# Substitutions in an antibody Fv against PPT2

The target was human lysosomal thioesterase PPT2: SYKPVIVVHGLFDSSYSFRHLLEYINETHPGTVVTVLDLFDGRESLRPLWEQVQGFREAVVPIMAKAPQGVHLICYSQGGLVCRALLSVMDDHNVDSFISLSSPQMGQYGDTDYLKWLFPTSMRSNLYRICYSPWGQEFSICNYWHDPHHDDLYLNASSFLALINGERDHPNATVWRKNFLRVGHLVLIGGPDDGVITPWQSSFFGFYDANETVLEMEEQLVYLRDSFGLKTLLARGAIVRCPMAGISHTAWHSNRTLYETCIEPWLS

Starting Fv, with heavy (HC) and light (LC) chains each numbered sequentially: VH: QVQLVQSGAEVKKPGSSVKVSCKASGGTFSSYAISWVRQAPGQGLEYLGYIIPIFGTANYNEKFKGRVTITADKSTSTAYMELSSLRSEDTAVYYCARVDYDEFGSYAFDVWGQGTMVTVSS VL: DVVMTQSPLSLPVTLGQPASISCRSSQSLVYSDGNTYLNWFQQRPGQSPRRLIYKVSDRDSGVPDRFSGSGSGTDFTLKISRVEAEDVGVYYCMQGTHWPYTFGQGTKLEIK

This is the structural model for those sequences.
């Protein structure tokens, strides 16, 4: 039988968005128990990410306890950050495959489709003004906002991303790294036509330097210092990179070719 | 140059609702926080919640959760606070205030509305 | 919720004399970024509140230098070096570190 699969949704999202992914799993891995967590739906996805991590932790504990052979995580968009933090804070998780589906793992510096709809003029150069304040850090988007032109504010004010990346000192950093390294595989999925994740290479732990030139994972300080285990995982052969062009942000969980190529092989 | 202009005073019966508006002018409405604070007669200040209009959602003081709704309309640069199931102890002046960041790290209310008196009496 | 406690609650002062207002929080106001989000507001009779001091000691634009703030952790003080007639009103401390953000009870400053 196949390991159970836990699915974690993204910003402004809900469990319904994954109906096609559930169909694909049922077709290729019949009998697999799939749980799409129905927490922090819609606007509740703007709650602070640490609050979301706590809630999702409470939901996954009984599922993991019933599956001593292990589980898989499929985590979409903002949900990939929730899942990475979850793997860091749980010293007893039994996750084999962590599948990160177009997630802003190194942060976000771009207007989302939602923000463009509300404010057609670009706002990315101004969000640092509120995001790096206590008022802004009460919203999930600001927890992973990463303005490359105000990196000092990011490093000092980020209440989530700078901590789980090991970019700011934290007493739990060593334990978080140890816990994250218990994962069997880290599967990174994303692509240039996503349209929301900015830069799209954030899904592969790449990000902008101060000139908005993308530095890939292996050029990032967090990789070079092995702050939370990326260098160790890569050396172990545990990181899988699966880029795919032609997929928009809302289509990652409803594209059969993507599923068959990037997800299906890792659902043992 | 930035002003916050609130709607006029209201007299309400217990159990009803009130909706106070706060129109921003002379500045940018988009990525700043608009806060709602009240002051009962002869009393101090109490924070109800705030909205960052670009995110389209508010953060509420738990004391008022379920009774307060804070919204923003970007097309009119106007924020709203609605308080339902009114009680006599909700009689207060209701203020909106903008939270803005400047290059020197200013993080609290830099511009206040003139206040809106809401009186709840039977 | 973080409780903010001011003393005194009533402060009669002779013109030209100094005034001092204490504010104590029930928890440290140092935020994860190293800043302390403690603010002081002045509310003159019949007016909306006005910010005087932010981040413990930084004066807002247009605030006279006779106003100064100090303190750390949980204990904070607003001082007026020489009270003028225009300083009459109620003074509030406010913390912006721990949601929900909270105010002290206020200190009413009056001229004797």
């Amino acid at each position: 039988s196949y390991k159970p699969v836990i699915v974690v949704h993204g910003l402004f999202d809900s469990s319904y968005s994954f109906r096609h992914l559930l169909e694909y799993i049922n077709e290729t891995h019949p009998g697999t128990v799939v749980t799409v967590l129905d927490l922090f739906d819609g606007r509740e996805s703007l709650r602070p990410l640490w609050e979301q991590v706590q809630g999702f932790r409470e939901a996954v504990v009984p599922i993991m306890a019933k599956a001593p052979q292990g589980v898989h995580l499929i985590c979409y968009s903002q949900g990939g950050l929730v899942c990475r933090a979850l793997l860091s804070v749980m010293d007893d998780h039994n996750v084999d495959s962590f599948i990160s589906l177009s997630s802003p793992q190194m942060g976000q510096y771009g207007d989302t489709d939602y923000l463009k709809w509300l404010f057609p003029t670009s706002m990315r150069s101004n969000l640092y003004r509120i995001c790096y304040s206590p008022w802004g850090q009460e919203f999930s988007i600001c927890n992973y906002w990463h303005d490359p032109h105000h990196d000092d504010l990011y490093l000092n004010a980020s209440s989530f991303l700078a901590l789980i990346n090991g970019e700011r000192d934290h007493p739990n950093a060593t334990v978080w790294r140890k816990n994250f390294l218990r994962v069997g595989h880290l599967v990174l999925i994303g692509g240039p036509d996503d349209g929301v994740i900015t830069p799209w290479q954030s899904s592969f732990f790449g990000f902008y330097d101060a000139n908005e030139t993308v530095l890939e994972m292996e050029e990032q300080l967090v990789y070079l210092r092995d702050s939370f285990g990326l260098k160790t995982l890569l050396a172990r052969g545990a990181i899988v990179r699966c880029p795919m062009a032609g997929i928009s942000h809302t289509a990652w969980h409803s594209n059969r070719t993507l599923y068959e190529t990037c997800i299906e092989p890792w659902l043992s | 140059q930035v002003q916050l202009v609130q709607s006029g005073a209201e007299v309400k019966k217990p159990g009803s609702s009130v909706k106070v508006s706060c129109k921003a002018s002379g500045g940018t409405f988009s990525s700043y926080a608009i806060s709602w604070v009240r002051q009962a007669p002869g009393q101090g200040l109490e924070y109800l919640g705030y909205i960052i209009p670009i995110f389209g959602t508010a953060n509420y003081n738990e004391k008022f959760k379920g009774r307060v709704t804070i919204t923003a309309d970007k097309s009119t640069s106007t924020a709203y606070m609605e308080l339902s199931s009114l009680r006599s102890e909700d009689t207060a002046v209701y203020y909106c205030a903008r939270v803005d960041y400047d290059e020197f790290g200013s993080y609290a209310f830099d511009v206040w509305g003139q206040g809106t008196m809401v009186t709840v009496s039977s | 919720d973080v409780v903010m406690t001011q003393s005194p609650l009533s402060l009669p002062v002779t013109l030209g004399q100094p005034a001092s207002i204490s504010c104590r929080s029930s928890q440290s106001l140092v935020y994860s970024d190293g800043n302390t989000y403690l603010n002081w507001f002045q509310q003159r009779p019949g007016q909306s509140p006005r910010r005087l001091i932010y981040k413990v000691s930084d004066r807002d634009s247009g605030v006279p230098d006779r106003f100064s703030g100090s303190g750390s952790g949980t204990d904070f003080t607003l001082k007026i070096s020489r009270v003028e007639a225009e300083d009459v009103g109620v003074y509030y401390c406010m913390q912006g570190t721990h949601w929900p953000y909270t105010f002290g009870q206020g200190t009413k400053l009056e001229i004797k």

All structures and binding outcomes here were computed, not measured.

## Variant 1

Against the starting design, HC Y50W/A108G/F109M likely lost heavily on binding. HC Y50 had hydrogen-bonded to the backbone of target W135 and lain against W135 and F139, while HC A108 and F109 had made little or no contact. The variant could not be placed reliably on the target. Tryptophan lacks tyrosine's hydroxyl and needs more room, a plausible but unisolated cause.

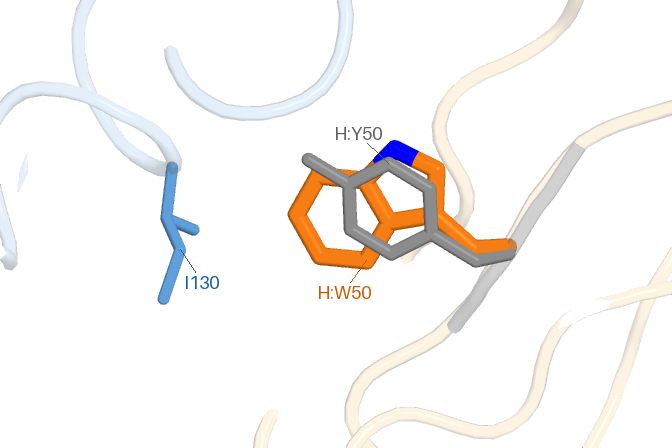
HC Y50W near target I130, with the old binder overlaid on the new model (old side chain gray, new orange, target blue). Dashes in these pictures mark polar contacts in a single prediction; some don't hold up in repeat predictions, and the text doesn't count them.

## Variant 2

With HC N59H/A108G/F109M, the target was predicted to be held about as tightly as before. HC N59 had only grazed target R47, E138 and F139; histidine hydrogen-bonded to E138 and rested against E138 and F139. HC G108 and M109 stayed peripheral. The added contacts brought no net benefit, and the starting design was kept.

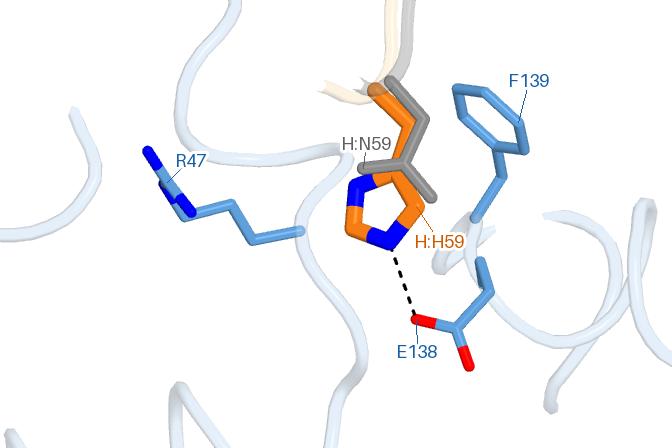
HC N59H with target R47, E138 and F139.

## Variant 3

Introducing HC D100G/A108G/F109M increased predicted affinity, giving a new best design so far. HC G100 gave up the aspartate's salt bridge to target R129, but HC Y101 gained a backbone-to-backbone hydrogen bond with that residue, and HC S31 reached target N126. HC G108 and M109 only brushed target W135, and contacts with target L115 and L118 were lost. The glycines may have let CDR-H3 settle differently, though no single substitution could be credited.

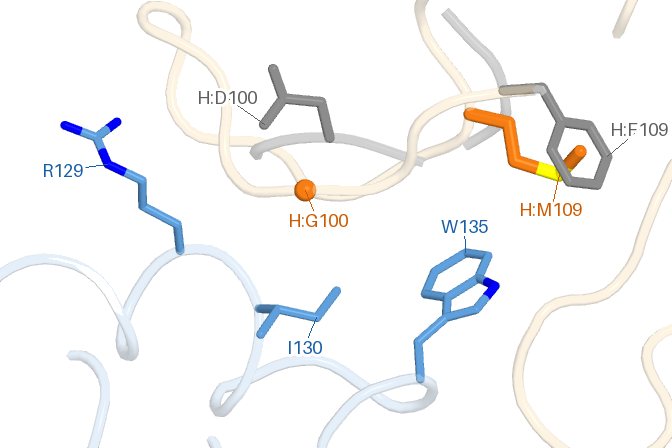
HC D100G/F109M with target R129, I130 and W135.

## Variant 4

HC G100D/Y107F impaired modelled binding and was dropped. HC Y107 had hydrogen-bonded to the backbone of target Y128 and lain along R129, I130, Y132 and S133. Phenylalanine, lacking the hydroxyl, sat against target S133 and W135 instead. HC D100 did not recover its salt bridge, and CDR-H1 lost contact with target N126, R129 and I130. Either substitution could have contributed.

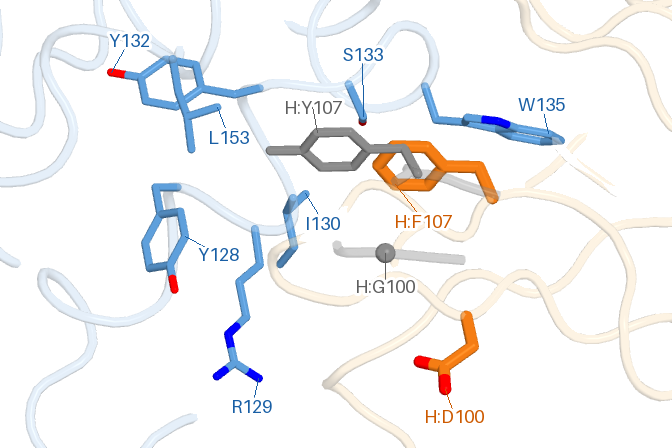
HC G100D/Y107F with target residues including Y128, R129, S133 and W135.

## Variant 5

HC G100D/S106Y: probably a worse binder by prediction, and not kept. Unlike serine, HC Y106 reached target I130, S133 and W135, while HC D100 found no stable partner. The same CDR-H1 contacts disappeared, so the new ring may have come at the expense of the existing fit.

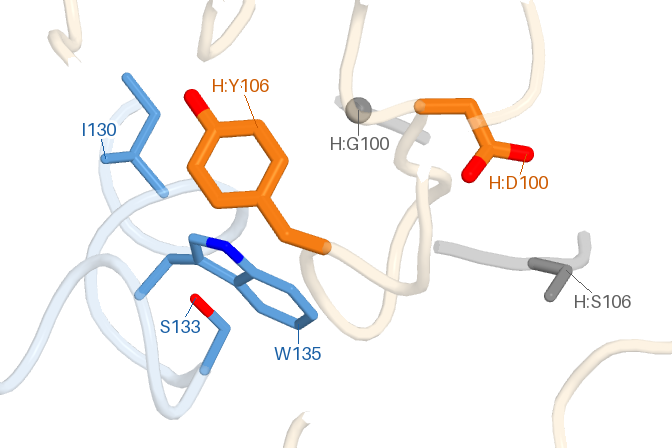
HC G100D/S106Y with target I130, S133 and W135, the old binder overlaid on the new model.

## Variant 6

Against the best design so far, HC S35H/G100D likely lost by a wide margin on predicted binding and was discarded. HC H35, like serine, only skimmed target W135, and HC D100 made no lasting contact. HC Y47 lost its hydrogen bond to target W135, and CDR-H1 contacts with target N126 and R129 vanished. The bulkier histidine may have disturbed the residues surrounding target W135.

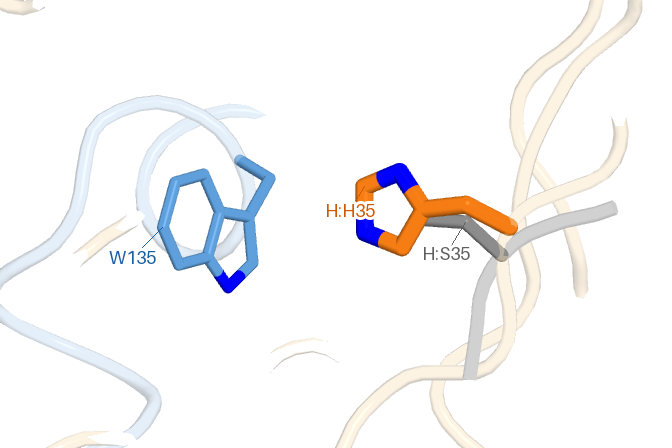
HC S35H beside target W135.

## Variant 7

With HC G100D/G105S, the target was expected to be held about equally tightly, so neither substitution was adopted. Neither new residue engaged the target consistently. CDR-H1 contacts were again lost, while HC I54, F55 and Y101 picked up target I130. This tie suggested that neither the aspartate nor the CDR-H1 losses alone explained variants 4 to 6.

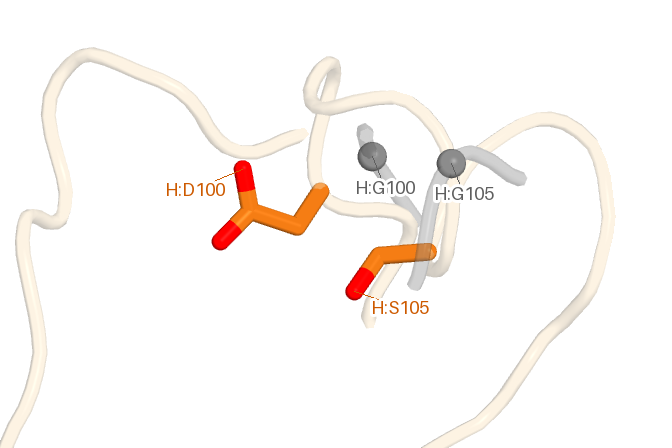
HC G100D/G105S, the old binder overlaid on the new model, with no target residue near enough to draw.

## Variant 8

Introducing HC Y101F with LC Y31W raised predicted affinity, and both were carried forward. LC Y31 had touched only target P134; the broader tryptophan covered Y132, S133, P134, Q137 and A157. Its neighbour LC S32 gained a hydrogen bond to the backbone of target N156.

HC F101 kept contact with target R129, lost the backbone hydrogen bond there, and exchanged Y128 and L153 for I130, S133 and W135. Both rings thus converged on the target stretch around S133, and burying it more fully may explain their joint gain.

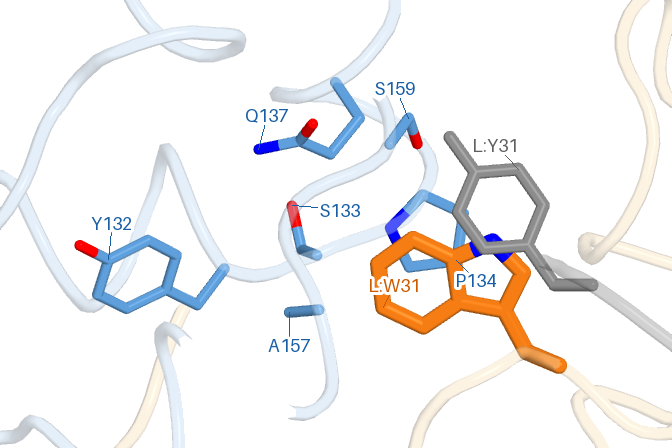
LC Y31W with target Y132, S133, P134, Q137, A157 and S159.

## Variant 9

HC T57A with LC S32R/Y101R hardly moved computed binding and was not kept. HC A57 preserved threonine's contacts with target L46 and F139. LC R101 traded hydrogen bonds to the backbone of target P134 and W135 for a salt bridge with E138. LC R32 hydrogen-bonded to the backbone of target A157 instead of N156, but lay near target R168, where repulsion may have cancelled a gain.

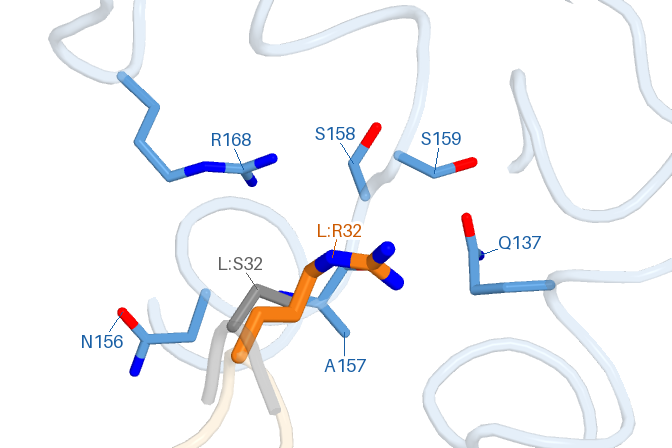
LC S32R with target residues including N156, A157, S159 and R168.

## Variant 10

HC T57A/G100D: probably a neutral change in the model, and not adopted. HC A57 still met target L46 and F139, and HC position 100 had no regular partner as either residue. New hydrogen bonds from HC N59 to target E138 and from HC K74 to the backbone of target L118 yielded no evident advantage.

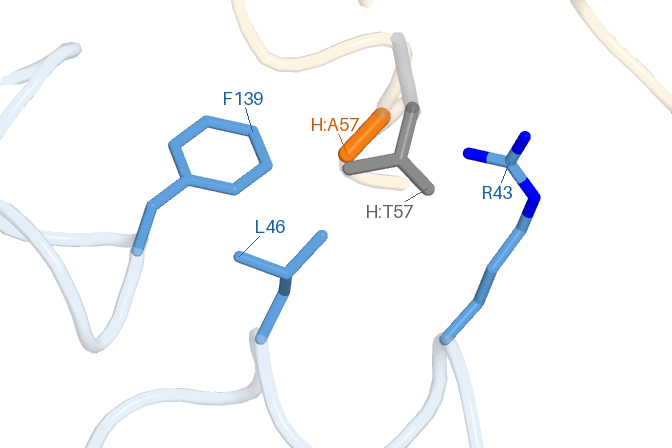
HC T57A with target R43, L46 and F139.

## Variant 11

Against the best design so far, HC G100D/F101W with LC W31Y likely lost heavily on predicted binding and was rejected. LC Y31 retained target S133 and P134 but no longer reached Y132, Q137 or A157. HC W101 hydrogen-bonded to target S133 but lost W135, and HC D100 stayed unengaged. Target P134 also lost its contact with HC Y107 and its hydrogen bond from LC Y101. Thinner coverage of this stretch probably mattered.

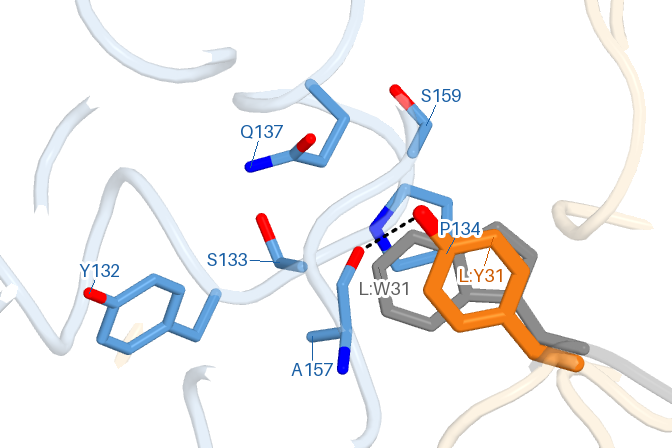
LC W31Y with target Y132, S133, P134, Q137, A157 and S159.

## Variant 12

With HC G56E/T57A, the predicted hold on the target was about the same, and the pair was set aside. HC E56 kept the hydrogen bond to target R43, which used the binder's backbone, and added contact with target L118. HC A57 kept target F139 but lost L46, and HC I54 lost target F119, perhaps balancing the addition.

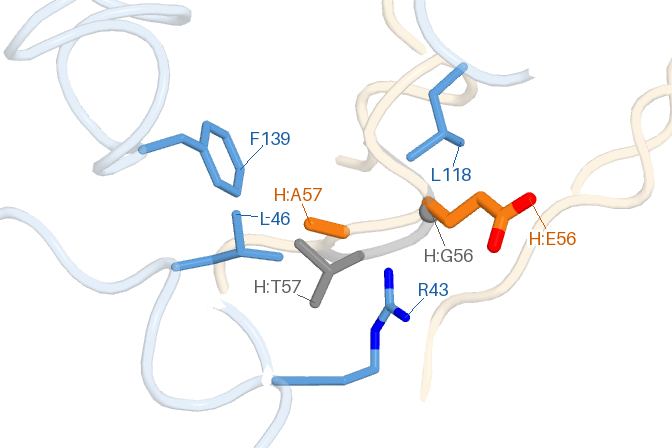
HC G56E/T57A with target R43, L46, L118 and F139.

## Variant 13

Introducing HC T57A with LC Y101R slightly increased predicted affinity, making this the best design so far. LC R101 gave up tyrosine's hydrogen bonds to the target backbone but stayed against W135 and formed a salt bridge with E138. Arginine suits such a site because it can lie along an aromatic ring while pairing with a carboxylate. HC Y50 also gained a hydrogen bond to target E138, and HC A57 retained target L46 and F139. Variant 9 differed only by LC S32R, suggesting that substitution carried a small cost.

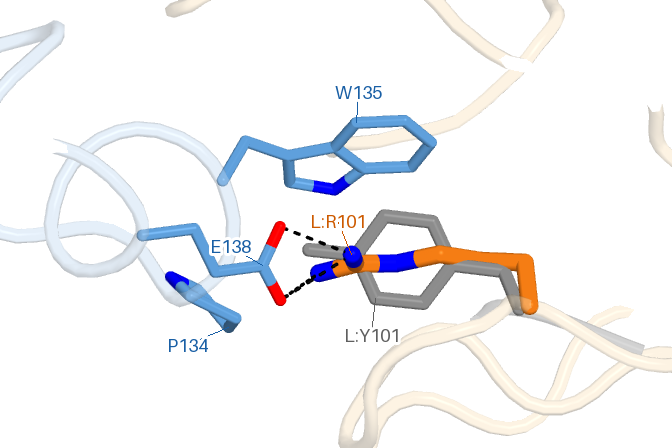
LC Y101R with target P134, W135 and E138.

## Variant 14

HC E103W/Y107N left modelled binding essentially unchanged and was not adopted. HC E103 had only grazed target R129, whereas tryptophan reached Y128 and H150. HC N107 replaced the ring's contacts with target S133, P134 and W135 with a hydrogen bond from its own backbone to W135. These changes may have offset each other.

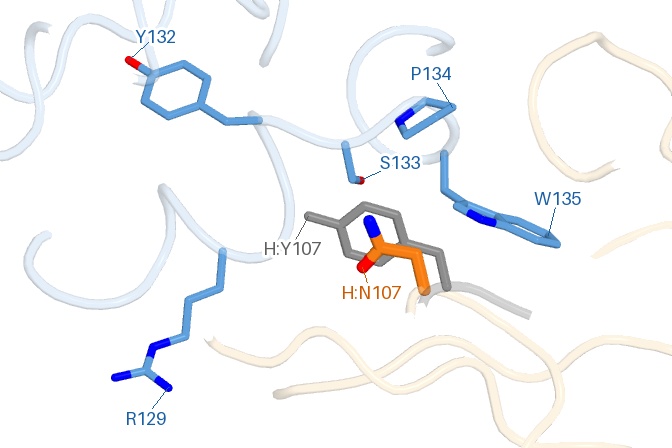
HC Y107N with target R129, Y132, S133, P134 and W135.

## Overall best design

The overall best combined variants 3, 8 and 13, carrying HC T57A/D100G/Y101F/A108G/F109M and LC Y31W/Y101R. It was predicted to bind far better than the start, with a confidently modelled interface.

Final sequence: VH: QVQLVQSGAEVKKPGSSVKVSCKASGGTFSSYAISWVRQAPGQGLEYLGYIIPIFGAANYNEKFKGRVTITADKSTSTAYMELSSLRSEDTAVYYCARVGFDEFGSYGMDVWGQGTMVTVSS VL: DVVMTQSPLSLPVTLGQPASISCRSSQSLVWSDGNTYLNWFQQRPGQSPRRLIYKVSDRDSGVPDRFSGSGSGTDFTLKISRVEAEDVGVYYCMQGTHWPRTFGQGTKLEIK

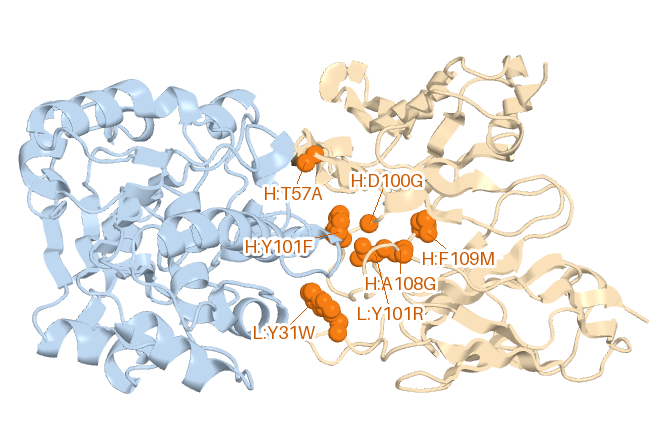
The final complex, with the target pale blue, the binder pale orange and side chains differing from the start as orange spheres.

## What PPT2 wants from a binder

The predictions favored aromatic coverage of target S133, P134 and W135, supplied by tryptophan at LC 31, phenylalanine at HC 101 and tyrosines at HC 50 and 107. Hydrophobic HC I52, I54 and F55 covered the target's nonpolar patch, including F119, M123, I130 and F139. Arginine at LC 101, paired with target E138, appeared mildly favorable, and alanine sufficed at HC 57. Glycines at HC 100 and 108 with methionine at HC 109 helped as a group, although aspartate at HC 100 was sometimes tolerated.

The predictions disfavored combinations that put bulkier residues near target W135, at HC 35, 50, 101 and probably 106, and hinted against a positive charge at LC 32, near target R168. Extra contacts alone did not reliably improve predicted binding, so each is best weighed against what is lost elsewhere.